Interviewer: The target is a bacterial chitosanase: MKKWVSILMVMLVLLTGCSAHKQGTIKTGKLRATAFALVSSAENSTTDYPKQYAYIEDIGDGRGYTGGIIGFTSRTGDMFDVVRKYVELRPHHNGLVKYLSALKAVKGTDSHQGLGQPFEQAWQKAAHDKEFIAAQNAILNRQYLNVALRYARRDQLGPLGQYIYYDALVVHGPGTTHDKTSFQGIRRSAWRLAKTPAQGGDEGKYLNAFLDARTPIMKREKAHRDLSRLKVQRRLIREKKFNLQLPLRWTMYGDKYHLTEKDVLRLEKQSE
The starting binder is this nanobody, numbered sequentially along the chain: EVQLVESGGGLVQAGGSLRLSCVASGIIFRNSRMAWYRQPPGNERDWVATIKHSDTKYADSVKGRFTVSRDNAKNTLYLQMNSLEPEDTATYYCWDRPNLIWGQGTLVTVSS

Backbone model:
Amino acid sequence: MKKWVSILMVMLVLLTGCSAHKQGTIKTGKLRATAFALVSSAENSTTDYPKQYAYIEDIGDGRGYTGGIIGFTSRTGDMFDVVRKYVELRPHHNGLVKYLSALKAVKGTDSHQGLGQPFEQAWQKAAHDKEFIAAQNAILNRQYLNVALRYARRDQLGPLGQYIYYDALVVHGPGTTHDKTSFQGIRRSAWRLAKTPAQGGDEGKYLNAFLDARTPIMKREKAHRDLSRLKVQRRLIREKKFNLQLPLRWTMYGDKYHLTEKDVLRLEKQSE
Amino acid sequence: EVQLVESGGGLVQAGGSLRLSCVASGIIFRNSRMAWYRQPPGNERDWVATIKHSDTKYADSVKGRFTVSRDNAKNTLYLQMNSLEPEDTATYYCWDRPNLIWGQGTLVTVSS
């Protein structure tokens, strides 16, 4: 009886994993760390993305505090969601729990009421806790990564395509198919240019078509006009790095980056 | 190791000018998002200006009077402060976002 239940549980795990292992995924492990290092080179001029869990600042842009791995804000309420998740994961000896009411109250505003430097210091200290890292990862996964991976799975994209989709979703937001400047709108425009692998198309051709659809939108923004992010992605397609195979070398905004397996293992460990 | 060292603070009369410097070492400086902050006596630290590449942003209280710039050959961030007012009296800090590192600050005192 116990032996057969264990065999059944192993068979369930194997069955649930079958479709995912064919292409690999950036959801976890070395591929996640590789994809996040690529995005971080564009966003933060460093591949050392684990340092960003401690990030917290207000730059007077009307969003209140911006902090953490993907720039959660106090105005939008995703910073509140992170702290609430952290309290769920660490209900005792939690240095951020006392700020929950203030974070809820300031939603929709740029107010620091009940927050300020003590909150900033508590946020930075919390980033030493693996539960706080896990809380940030949970919100990031739910709002961005899992959304991008769902679309990549529908289109049957490997790890490079998953990274390209994730990068676009982070920059443009998920949006709708009718918003040509959003991720969904860009993806719809790309379908007019090439078939996805799910539709029987070549992955390299489709990914270049996606970048072609993204190019005019990137050109409209001063920060993106040199197209560095897209040049890196086209290089990886040209080099046939469809599984994000290490080592990787690229130039982002004029700076050269080199990512090895040793680097990725370190980054992975620092983000657990 | 990463270090930021501010200099150029001092005593200046209202209406005067100062140029602050922040020398950086141990970072990828050219594209780094860096900022100036200031802490007035007895108050919290306030954001002053941010630079990434050539893009700059300023707090409303300093727009038109302060200019942030950098010299990538010297790994140096600058804050040119013109038309100084007594309200500009503060310790000024350089900050590097990728490494989350602060300098030790340089004091600016504006007398009336």

Designer: Every structure and outcome here is a model-based prediction, untested by experiment.

Interviewer: Should Arg33Asn with Arg97Ile bind worse than the starting design, our first template?

Designer: Yes, far worse, by prediction. Binder Arg33 in CDR1 forms a salt bridge with target Glu57, and Arg97 in CDR3 rests against target Tyr55. The variant has no reliable binding pose. Losing both positive charges near that glutamate may hurt, but their effects can't be separated.

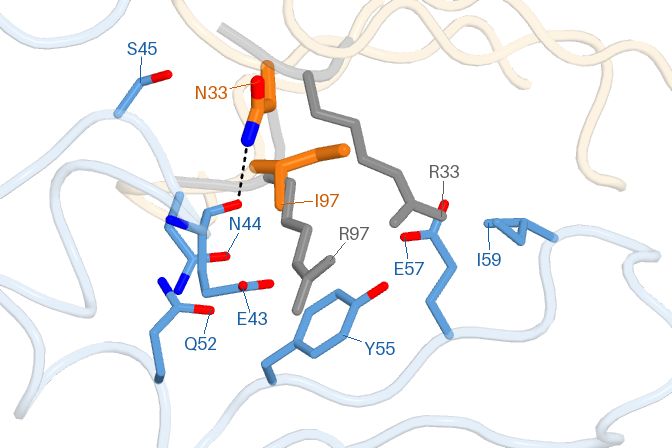
Arg33Asn and Arg97Ile near target Tyr55 and Glu57, with old side chains gray, new ones orange and target residues blue. In every panel, a dashed line is a polar contact in that particular model; the discussion ignores those that don't recur across predictions.

Interviewer: Where does Arg30Asn land relative to the template?

Designer: Above it in the predictions, so it becomes the template. The CDR1 arginine's salt bridge to target Asp255 and hydrogen bond to the Gly254 backbone give way to simple packing on Asp255. However, binder Asn31 gains a backbone hydrogen bond to Asp255, and Arg33 bonds to target Tyr55. The shorter side chain may let the loop settle better.

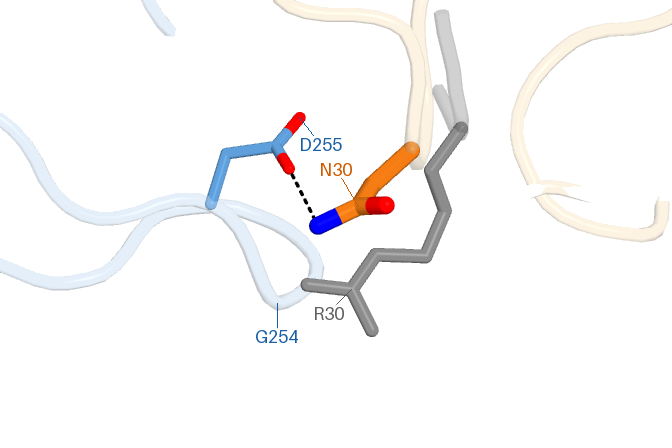
Arg30Asn beside target Gly254 and Asp255.

Interviewer: Does Asn31Ile with Pro98Asn gain affinity?

Designer: No, predicted affinity falls. Binder Asn31 hydrogen-bonds to target Tyr253 and Asp255, whereas isoleucine only leans on Asp255. In CDR3, Pro98 sits against target Ser45 and Thr46 and bonds through its backbone to Gln52, whereas asparagine just grazes that area. New bonds elsewhere apparently don't compensate.

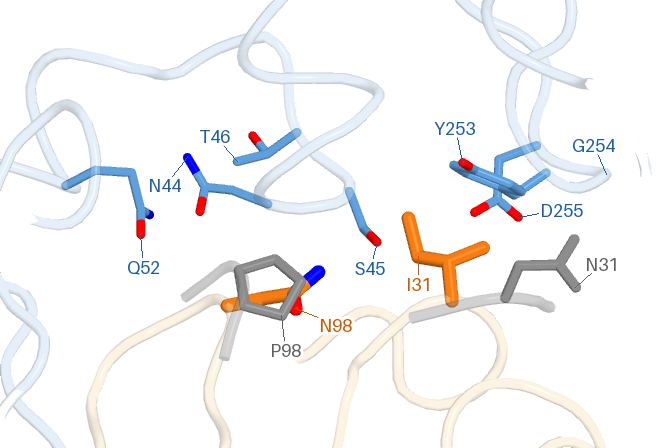
Asn31Ile and Pro98Asn with target Ser45, Thr46, Gln52, Tyr253 and Asp255.

Interviewer: Would Lys57Asn with Arg97Tyr weaken binding?

Designer: Yes, the predicted drop is large. Binder Lys57 in CDR2 hardly reaches the target, but Arg97 hydrogen-bonds to target Asn44 and Gln52. No convincing pose emerges. I suspect the rigid tyrosine can't reproduce those bonds, though it isn't tested alone.

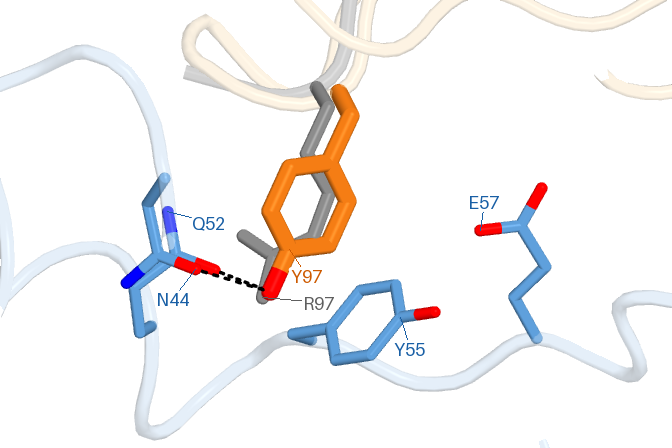
Arg97Tyr near target Asn44, Gln52 and Tyr55.

Interviewer: Where does Lys57Leu with Asn99Gln rank?

Designer: On par with the template, as modelled, so neither is kept. The leucine adds hydrophobic packing on target Ile59, while CDR3 position 99 only brushes target Lys51 either way. Binder Arg33 loses its bond to target Tyr55, perhaps offsetting the new packing.

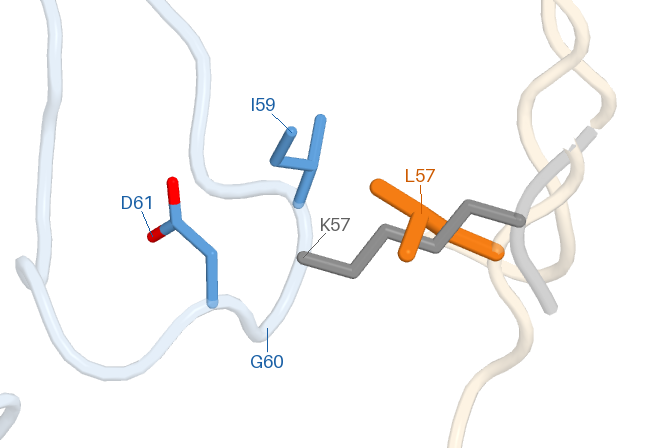
Lys57Leu beside target Ile59, Gly60 and Asp61.

Interviewer: Is Lys57Glu with Arg97Lys a gain in affinity?

Designer: Yes, predicted affinity improves, and both enter the template. Binder Lys97 keeps arginine's hydrogen bonds to target Asn44 and Gln52 and its packing on Tyr55. The binder's new Glu57 lies at the fringe of target Lys222, a possible weak attraction. The contacts don't settle which replacement helps.

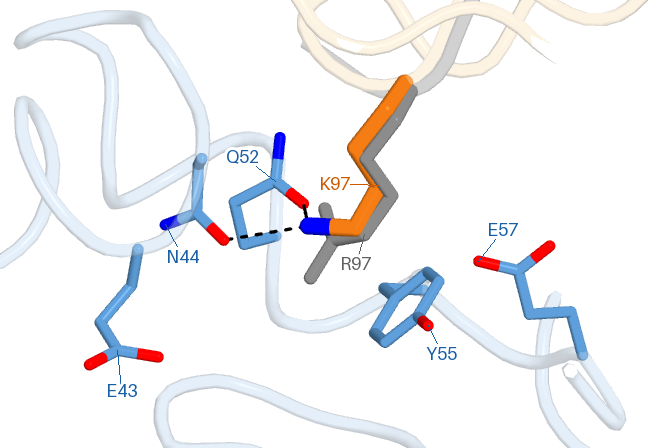
Arg97Lys with target Asn44, Gln52 and Tyr55.

Interviewer: Should Asn31Ser bind worse than this template?

Designer: Yes, it is predicted to, so asparagine stays. Serine still bonds to target Asp255 and adds bonds to Ser45, but loses the hydrogen bond to the Tyr253 backbone. Isoleucine lost that too, suggesting that asparagine's reach and amide group matter here.

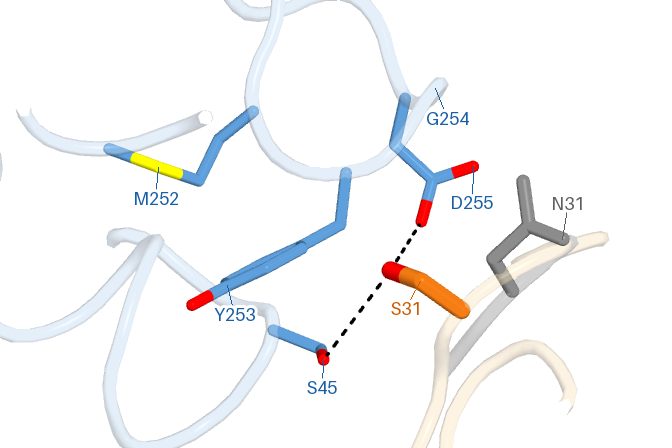
Asn31Ser among target Ser45, Tyr253 and Asp255.

Interviewer: Where does Pro98Gln land?

Designer: About level in the predictions, and proline stays. Glutamine keeps the contact with target Thr46 but gives up Ser45 and the backbone bond to Gln52. Those contacts seem dispensable, which hints that Asn31Ile was the costlier half of the earlier pair.

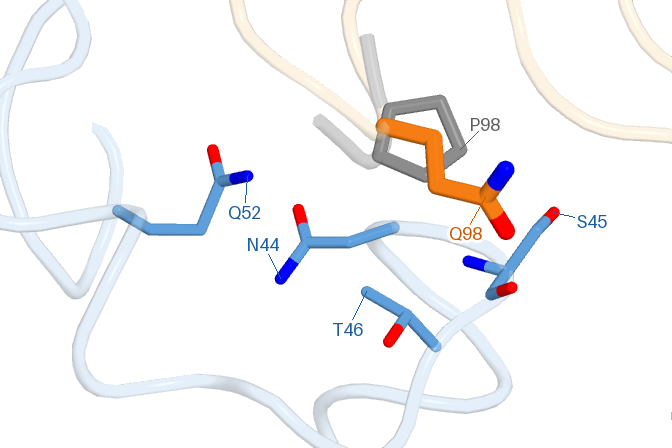
Pro98Gln near target Ser45, Thr46 and Gln52.

Interviewer: Does Arg33Leu with Trp95Lys improve affinity?

Designer: No, predicted affinity drops sharply. Binder Trp95 in CDR3 lies against target Tyr55 and hydrogen-bonds to target Glu57, Arg33's salt-bridge partner. The variant finds no dependable pose. Leucine can't pair with a carboxylate, and lysine, though positive, lacks tryptophan's broad ring, so either could be responsible.

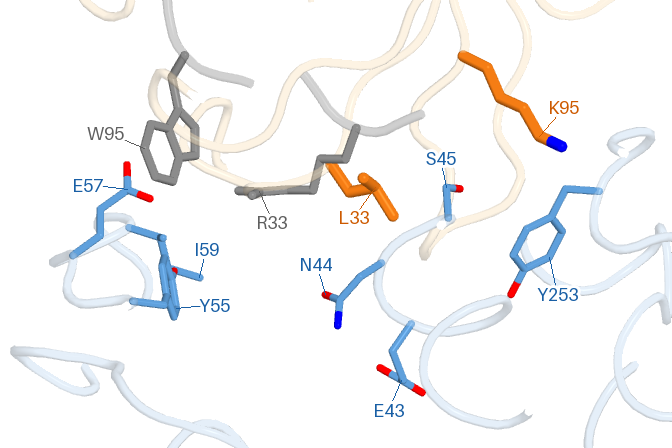
Arg33Leu and Trp95Lys near target Tyr55, Glu57 and Ile59.

Interviewer: Would Asp55Phe with Leu100Asp bind worse?

Designer: Yes, much worse, the model says. Binder Asp55 in CDR2 only skims target Lys222 and Ala223, whereas Leu100 in CDR3 nestles among target Lys51, Gln52, Ala54 and Tyr55. The variant can't be placed with confidence. Burying a charge where leucine sat is plausibly costly, although the phenylalanine may contribute.

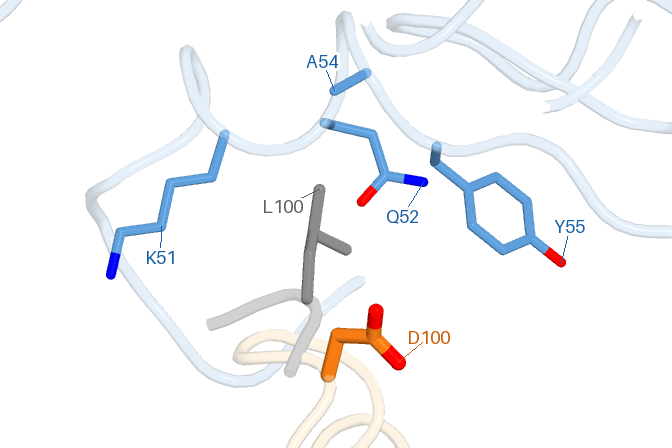
Leu100Asp against target Lys51, Gln52, Ala54 and Tyr55.

Interviewer: Where does Asn30Arg with Lys97Arg fall?

Designer: Below the template, by prediction. Restored Arg30 touches target Asp255 without its original salt bridge. Arg97 makes the same hydrogen bonds as lysine, but binder Trp95 loses its packing on target Tyr55 and Glu57. The bulkier arginines may unsettle the fit.

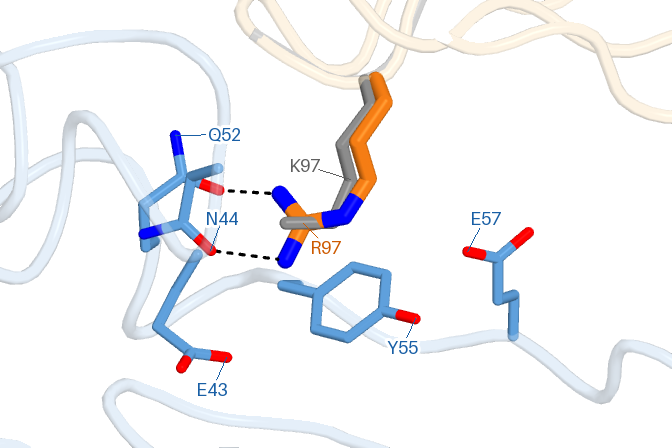
Lys97Arg near target Asn44, Gln52, Tyr55 and Glu57.

Interviewer: Does Asn30His with Leu100Ser raise affinity?

Designer: No, the computed result is far worse. Binder Asn30 rests on target Asp255 and Leu100 covers the patch around target Ala54, but the variant yields no trustworthy pose. Serine is uncharged, so losing hydrophobic bulk could explain both results at position 100, though neither round isolates it.

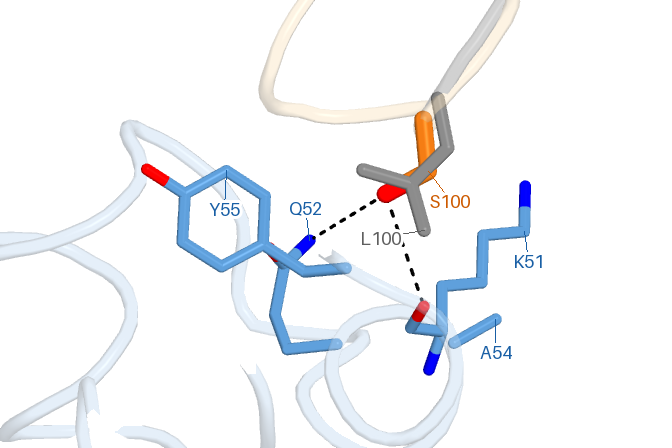
Leu100Ser beside target Lys51, Gln52, Ala54 and Tyr55.

Interviewer: Should Ser32Gly with Met34Asn bind worse?

Designer: No, it is expected to bind better, and becomes the template. Before and after, CDR1 position 32 scarcely meets target Ser45 and Asp255, and position 34 has no lasting contact. Yet binder Asn30 gains a hydrogen bond to the Ser45 backbone, and Arg33 now packs against target Ile59, while binder Lys52 loses a bond to target Ala42. I infer an indirect adjustment of the loop.

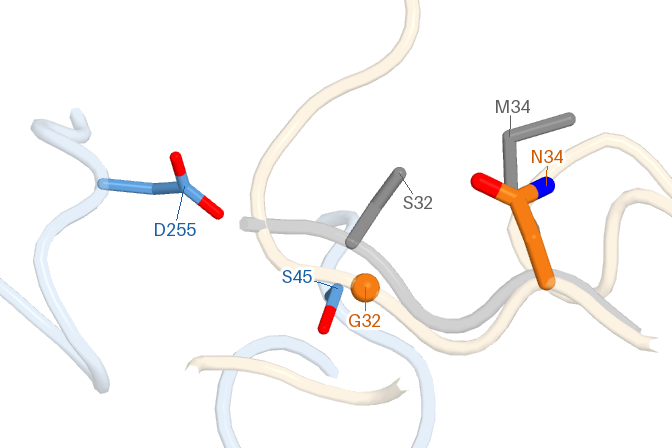
Ser32Gly and Met34Asn with target Ser45 and Asp255.

Interviewer: Where does Arg33Leu with Pro98Ile land?

Designer: Far below the template in the predictions. Leucine loses both the salt bridge to target Glu57 and the packing on Ile59. Isoleucine keeps proline's contacts with target Ser45 and Thr46 but not the bond to Gln52. Since glutamine at 98 lost that bond harmlessly, Arg33Leu is the likelier cause.

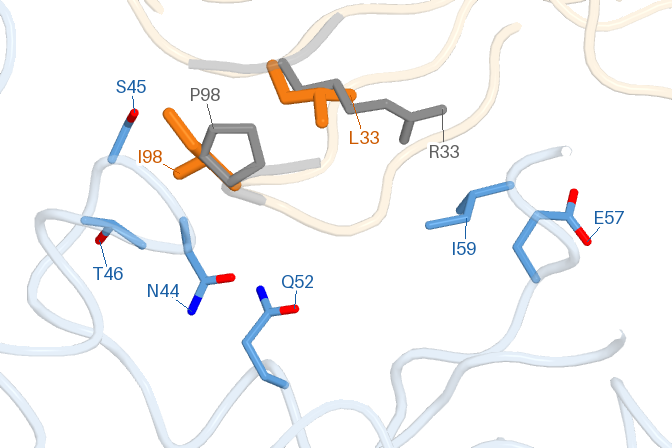
Arg33Leu and Pro98Ile with target Ser45, Thr46, Glu57 and Ile59.

Interviewer: Which design is best overall?

Designer: The one carrying Arg30Asn, Ser32Gly, Met34Asn, Lys57Glu and Arg97Lys. It is predicted to bind far better than the start, with a confidently modelled interface: EVQLVESGGGLVQAGGSLRLSCVASGIIFNNGRNAWYRQPPGNERDWVATIKHSDTEYADSVKGRFTVSRDNAKNTLYLQMNSLEPEDTATYYCWDKPNLIWGQGTLVTVSS

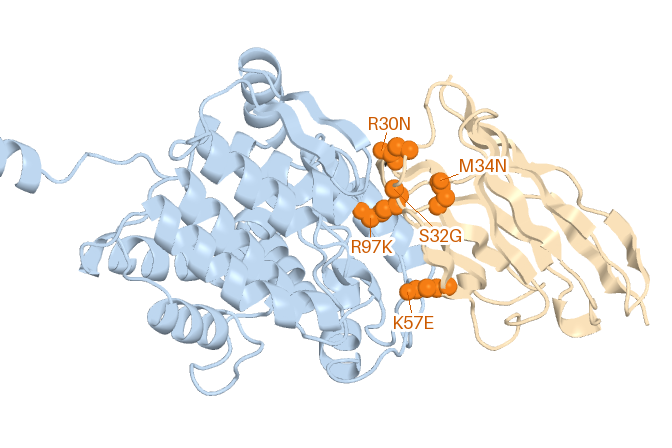
The final complex, with the target pale blue, the binder pale orange and changed side chains as orange spheres.

Interviewer: What does this target want from a binder?

Designer: The predictions favor surrounding target Glu57 with binder Arg33 for charge, and Trp95 and framework Tyr37 for hydrogen bonds. Framework Trp47 covers target Ile59 and Gly60, although it and Tyr37 are never varied. Target Tyr55 and its neighbors suit hydrophobic Leu100 and a flexible, positive hydrogen-bond donor at 97, with lysine in the best design. Near target Tyr253 and Asp255, the predictions favor asparagines at binder 30 and 31, followed by the Gly32 and Asn34 pair. Binder positions 57, 98 and 99 appear more forgiving.

They argue against shortening Asn31, removing Arg33's charge, putting isoleucine or tyrosine at 97, or making Leu100 small and polar, though all but the first rest on paired replacements.